User: This 85-residue minibinder is designed against the toxin CcdB from Rhodobacterales.

Target: MVRQFDVYQLRSRAYVLVLRNDLLEEFPLIPVASLEPLDTPYAAIRGLQPEIELGDLRLRLAPHVLATALPSELDTHIGNVPEHRDAIVRAFDVLLAGV

Starting binder: SEEEEEKLKKAEEFGKEVKEELREILKEYMKEGEDGRQAYIIWMAYSSYAKRRALYLNEEEREKLREELVSFVRRLAKKLKEASQ

This is the structural model for those sequences.
């Protein structure tokens, strides 16, 4: 079952963060954001691109790099990051305020 | 080629139309809080999806995709409205 803030690795080896609220589970086209290697260039805007830590993985959220996935495309479940909820929410609030 | 350039132009025009169409459905929910974040996320993600898919679709297939995405987003908007009541 796909849950909000799940981290998956796609068959392409890219990491994604599931954004869909759990109450919207019935809608199979799932919004995801990219989780990028830390050496990926990023915007130096406070709060926009937080670091996400999951086990030995350290990745950077790119909330402006959004895609969709069907459940069948979410290849490998890596974990869930509820401890990063506030940082993730802030990142999207920064985007929403700046629009 | 001229044919490839025309396909790109039509796909971009389609993407802009879908993005605006989805925005019109979701804009009243793009407010602070969880529902607003979800509305924004859905709008941007689904619009990006439509633009990318349009590059590989003919006109009939693009119109079918538009109808499917609008239908999904209308159901999502209805769900968001019910949750706020």
């Amino acid at each position: 079952m796909v849950r909000q803030f799940d981290v998956y690795q796609l068959r392409s080896r890219a990491y994604v963060l599931v954004l869909r609220n759990d109450l919207l589970e019935e809608f199979p086209l799932i919004p995801v954001a990219s989780l990028e290697p830390l050496d990926t260039p990023y915007a130096a805007i406070r709060g926009l691109q937080p670091e996400i830590e999951l086990g030995d993985l350290r990745l950077r959220l790119a909330p402006h790099v959004l895609a969709t996935a069907l459940p069948s495309e979410l290849d490998t479940h890596i974990g869930n990051v509820p401890e990063h909820r506030d940082a993730i929410v802030r990142a999207f609030d920064v985007l929403l305020a700046g629009v | 080629s001229e044919e490839e350039e025309e396909k790109l132009k039509k796909a971009e025009e389609f993407g802009k139309e879908v993005k605006e169409e989805l925005r019109e459905i979701l804009k009243e929910y793009m407010k602070e809080g969880e529902d607003g974040r979800q509305a924004y996320i859905i709008w941007m993600a689904y619009s990006s999806y439509a633009k990318r898919r349009a590059l590989y679709l003919n006109e009939e297939e693009r119109e079918k995709l538009r109808e499917e995405l609008v239908s999904f987003v209308r159901r999502l908007a209805k769900k968001l409205k019910e949750a706020s009541q």

How does it sit?

Expert: Binder helix 2 lies across a hydrophobic surface that includes target L19, P31, L66 and F92, with polar links to target N21 and D93. Helix 3 meets the target loop from L23 to F27. All structures and binding outcomes here are computed predictions, not measurements. Each mutant is built on the template, meaning the best design so far.

User: Binder Y46 rests against target L29 and T68 and hydrogen-bonds to the L29 backbone. What happens to affinity with Y to L at position 46?

Expert: Predicted affinity falls sharply, and no reliable binding pose emerges. Leucine has neither the ring nor the hydroxyl, so lost packing and hydrogen bonding may both matter.

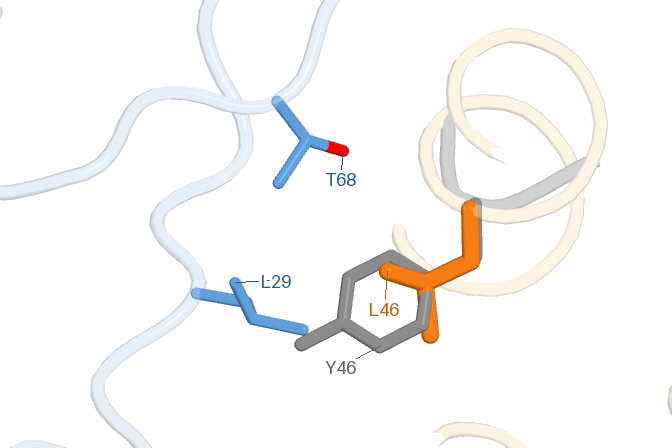
Y to L at position 46, with the old side chain gray, the new one orange, and target L29 and T68 blue. These views use one predicted model apiece and draw its polar contacts as dashes; the description keeps to bonds found in a majority of the models.

User: Binder E34 hydrogen-bonds to target Q4 and N21, and binder A45 touches target P31. Are E to L at position 34 and A to I at position 45 together likely to make it stickier?

Expert: No, it is predicted to be far less sticky, with no dependable placement. Leucine cannot make those hydrogen bonds, and isoleucine may crowd target P31, but their effects can't be separated.

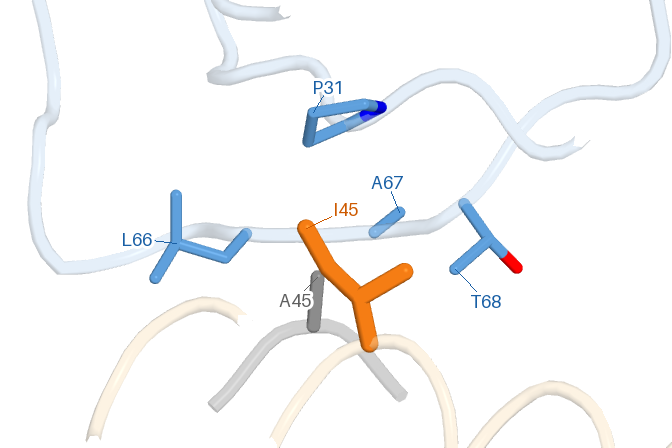
A to I at position 45, beside target P31, L66, A67 and T68.

User: Binder K31, in a loop, grazes target L96, while binder I41 nestles among target L19, P31 and F92. Do K to M at position 31 and I to M at position 41 weaken or strengthen binding?

Expert: They greatly weaken predicted binding and leave the pose uncertain. The longer methionine may fit poorly at 41, though the loop mutation could contribute.

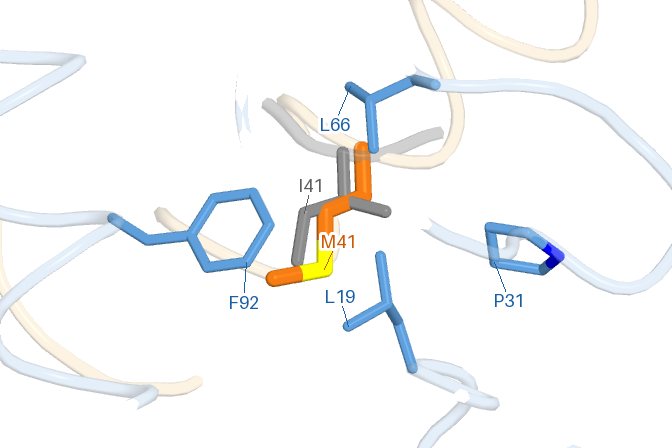
I to M at position 41, among target L19, P31, L66 and F92.

User: Binder S48, on helix 2, only brushes target L66. How does affinity respond to S to F at position 48?

Expert: Computed affinity falls. The new ring also makes scant contact with target L66, and binder M44 loses its hold there, although binder F72 gains contact with target F27. The bulk probably disturbs neighbouring packing.

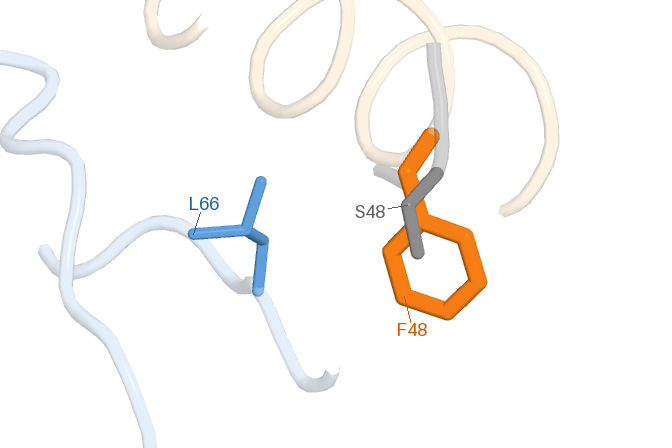
S to F at position 48, next to target L66.

User: Binder A45 meets target P31, and binder Y46 meets target L29 and T68. Would A to Y at position 45 with Y to V at position 46 make it stickier?

Expert: No, it is expected to be much less sticky, and no convincing complex forms. A ring at 45 may lack room, while valine gives up tyrosine's reach at 46. Either could be responsible.

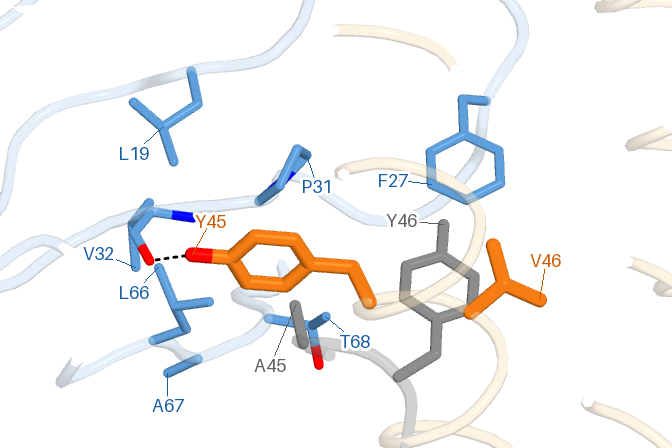
A to Y at position 45 and Y to V at position 46, with target residues including F27, P31 and T68.

User: Does Y to V at position 46 alone, replacing the ring against target L29 and T68, weaken or strengthen binding?

Expert: Modelled binding weakens drastically, again without a trustworthy pose. Since leucine also fails here, hydrophobicity alone seems insufficient.

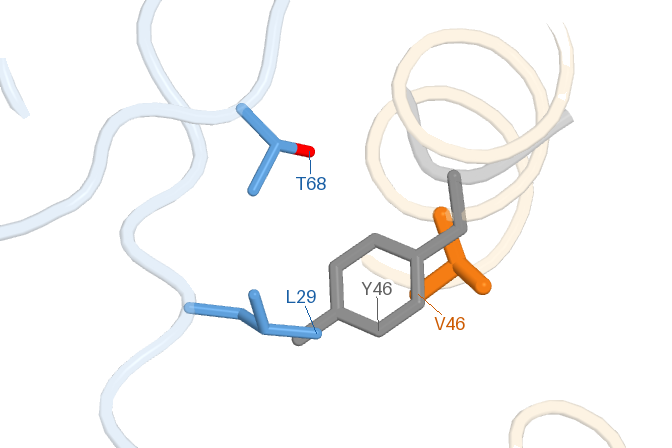
Y to V at position 46, beside target L29 and T68.

User: On helix 3, binder L76 lies against target L24 and F27. What does L to S at position 76 do to affinity?

Expert: Predicted affinity holds about steady, so the starting design remains the template. Serine keeps contact with target L24 only. Hydrogen bonds from binder E34 to target Q4 and binder K79 to the target L23 backbone disappear. Binder F72 now meets target F27, which may compensate.

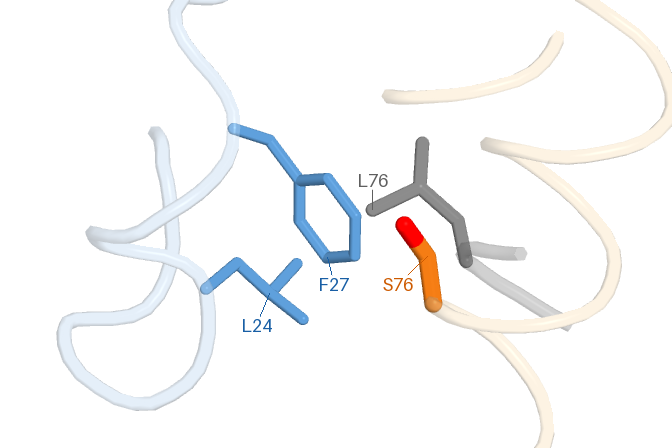
L to S at position 76, near target L24 and F27.

User: Binder M44 touches target L66, and binder R75 leans on target F27. Is it likely to be stickier with M to Y at position 44 and R to Y at position 75?

Expert: No, the prediction is far less sticky, with no clear pose. A rigid ring may not fit where methionine does, or losing positive charge near target E26 may hurt.

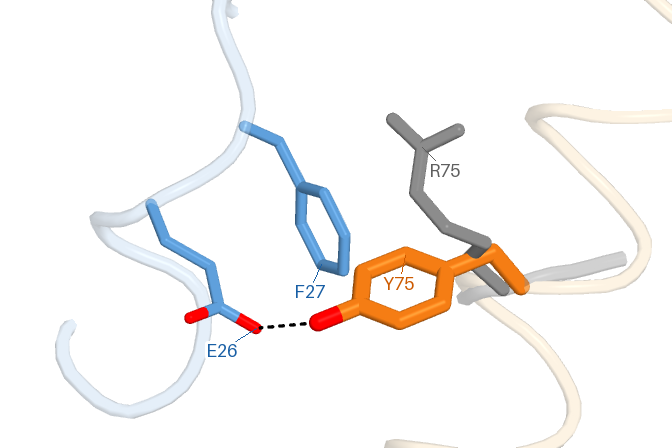
R to Y at position 75, near target E26 and F27.

User: Binder F72, on helix 3, hardly reaches target F27 in the template. Does F to L at position 72 weaken or strengthen binding?

Expert: It strengthens predicted binding greatly, and this mutant becomes the template. Leucine settles against target F27, although binder K79 loses its hydrogen bond to the target L23 backbone. The smaller side chain may seat the helix more comfortably, but these modest contact changes don't fully explain so large a gain.

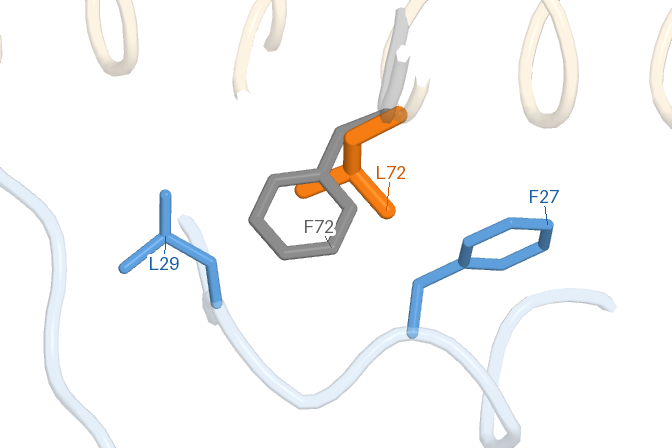
F to L at position 72, with target F27 and L29.

User: In this template, binder E34 hydrogen-bonds to target N21. What happens to affinity with E to Y at position 34?

Expert: Computed affinity drops steeply. Tyrosine finds no lasting partner, and a new contact between binder Y40 and target V99 doesn't make up for it. The ring probably cannot put its hydroxyl where the carboxylate sits.

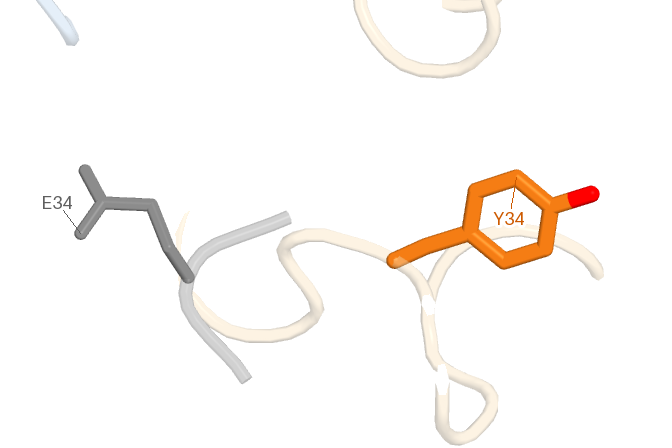
E to Y at position 34, with the old binder laid onto the new pose and no target residue close enough to draw.

User: Binder R37 forms a salt bridge with target D93 and lies along target V89 and F92, though near the like charge of target R85. Is R to G at position 37 likely to make it stickier?

Expert: No, it is modelled as far less sticky. Those contacts vanish, as do binder E34's bond to target N21 and binder Q38's contact with target R20. The binder G33 backbone gains a hydrogen bond to target D93, apparently a poor substitute. Glycine may also loosen the helix.

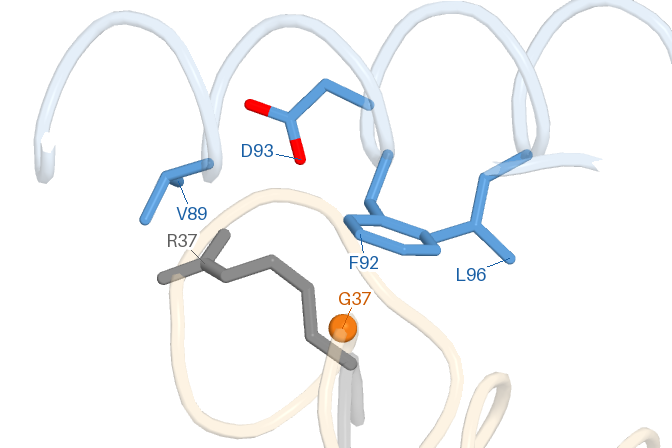
R to G at position 37, facing target V89, F92, D93 and L96.

User: Binder I41 contacts target L19, P31 and F92, and binder L69, on helix 3, skims target L29. Do I to K at position 41 and L to A at position 69 weaken or strengthen binding?

Expert: Predicted binding weakens severely, and the placement is unresolved. Burying a charge among hydrophobic residues is a plausible cause, though the lysine isn't tested alone.

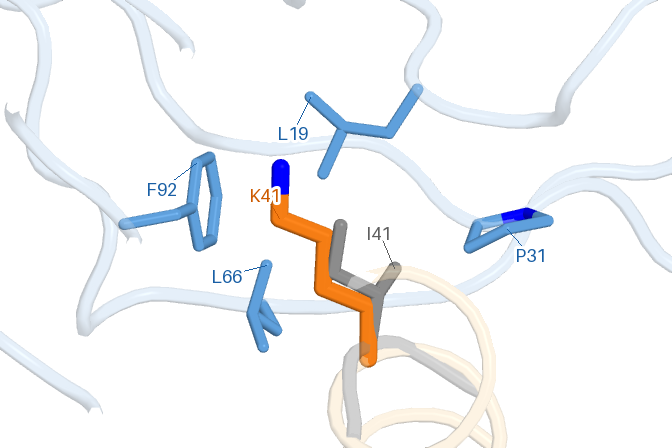
I to K at position 41, with the mutant laid onto the template's pose beside target L19, P31, L66 and F92.

User: Binder Q38 hydrogen-bonds to the backbone of target L19 and N21 and touches target R20. Where does affinity go with Q to I at position 38, plus L to F at position 69, which skims target L29?

Expert: Expected affinity falls a long way, with no credible pose. Isoleucine cannot reproduce glutamine's hydrogen bonds, and phenylalanine may crowd its surroundings. Either might explain it.

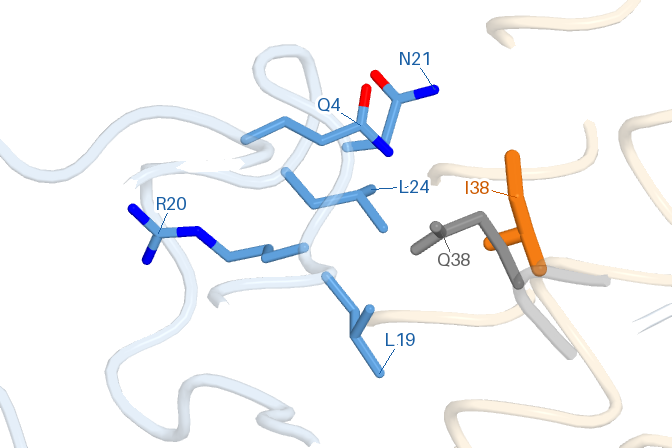
Q to I at position 38, among target Q4, L19, R20, N21 and L24.

User: Binder R75 now forms a salt bridge with target E26 besides touching target F27. Would R to K at position 75 make it stickier?

Expert: Yes, it is predicted to be stickier, and K75 joins L72 in the template. Lysine keeps both interactions and also packs along target E26. Binder Q38 gains contact with target L24, while binder L72 loses target F27. The slimmer side chain may fit this loop better while preserving the charge.

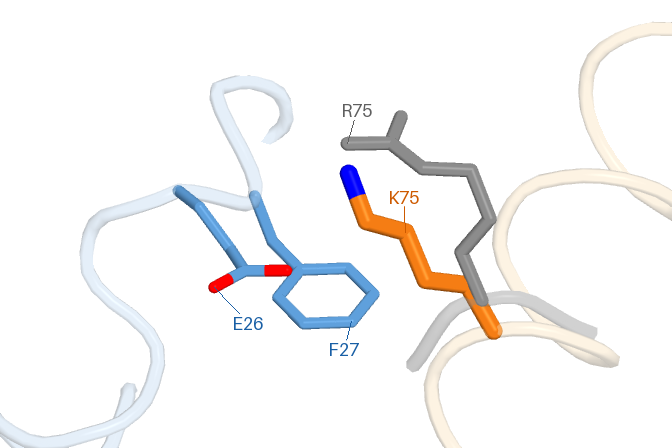
R to K at position 75, beside target E26 and F27.

User: Here binder E34 hydrogen-bonds to target Q4 and N21. Does E to N at position 34 weaken or strengthen binding?

Expert: It weakens computed binding greatly. Asparagine makes no persistent contact, and binder Q38 loses target L24, although binder L72 regains target F27 and binder R37 is no longer close to target R85. Taken with the tyrosine result, this suggests the site needs glutamate's particular reach, its charge, or both.

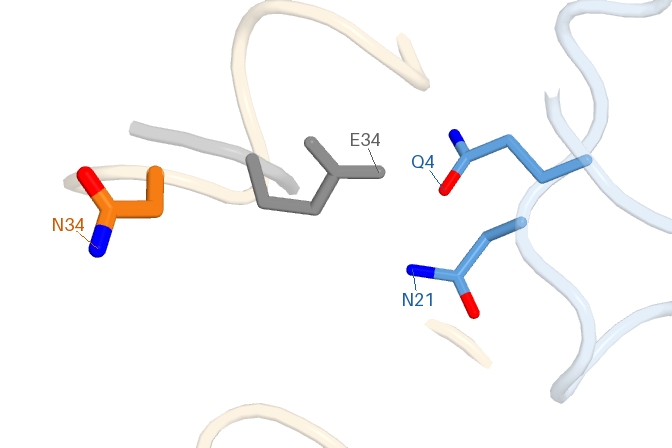
E to N at position 34, near target Q4 and N21.

User: Binder I41 sits against target L19, P31 and F92, while binder V73, on helix 3, has no regular target contact. What happens to affinity with I to V at position 41 and V to A at position 73?

Expert: Predicted affinity rises, and both mutations enter the template. V41 keeps the same partners, and A73 stays off the target. Binder R37 gains packing with target F92, binder I42 meets target P31, and the binder A45 backbone hydrogen-bonds to target T68. Valine may let helix 2 sit closer, though neither mutation can take sole credit.

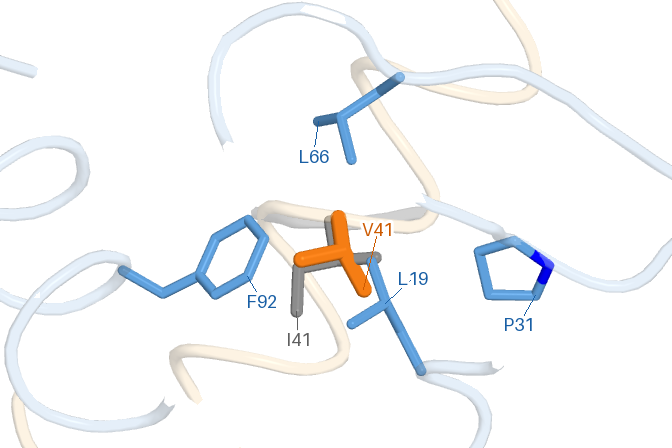
I to V at position 41, among target L19, P31, L66 and F92.

User: Which design comes out best?

Expert: The one carrying V41, L72, A73 and K75. Its modelled interface is confident, and its predicted binding is far better than the starting design's.

Final binder: SEEEEEKLKKAEEFGKEVKEELREILKEYMKEGEDGRQAYVIWMAYSSYAKRRALYLNEEEREKLREELVSLARKLAKKLKEASQ

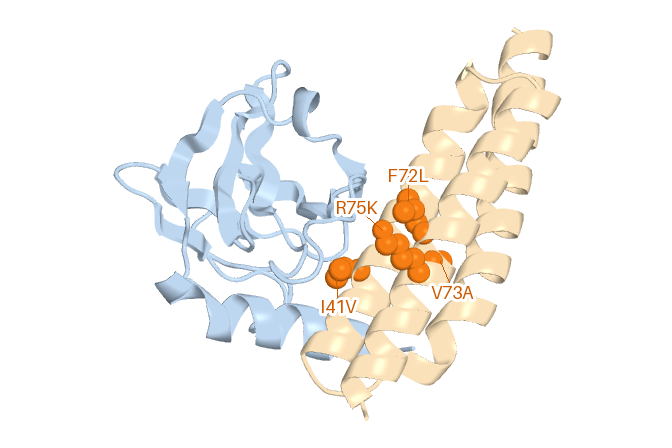
The final complex, with the target pale blue, the binder pale orange, and side chains that differ from the start as orange spheres.

User: What does this target want from a binder?

Expert: The predictions favor a helix 2 with a compact hydrophobic centre and specific polar anchors. Single mutations make the clearest case for glutamate at 34 facing target Q4 and N21, arginine at 37 pairing with target D93, and tyrosine at 46 against target L29 and T68. Paired mutations suggest, less firmly, glutamine at 38 for the target backbone, valine at 41 and alanine at 45 over target P31, and methionine at 44 against target L66.

On helix 3, they favor leucine at 72 near target F27 and L29, and lysine at 75 along target E26 and F27, with binder K79 supplying the final design's salt bridge to target E26. Position 76 tolerates serine in the starting design.

They argue against stripping the anchors of their polar groups, shortening the side chain at 34, or putting a large ring at 48, and probably against charge at 41 or extra bulk at 44 and 45.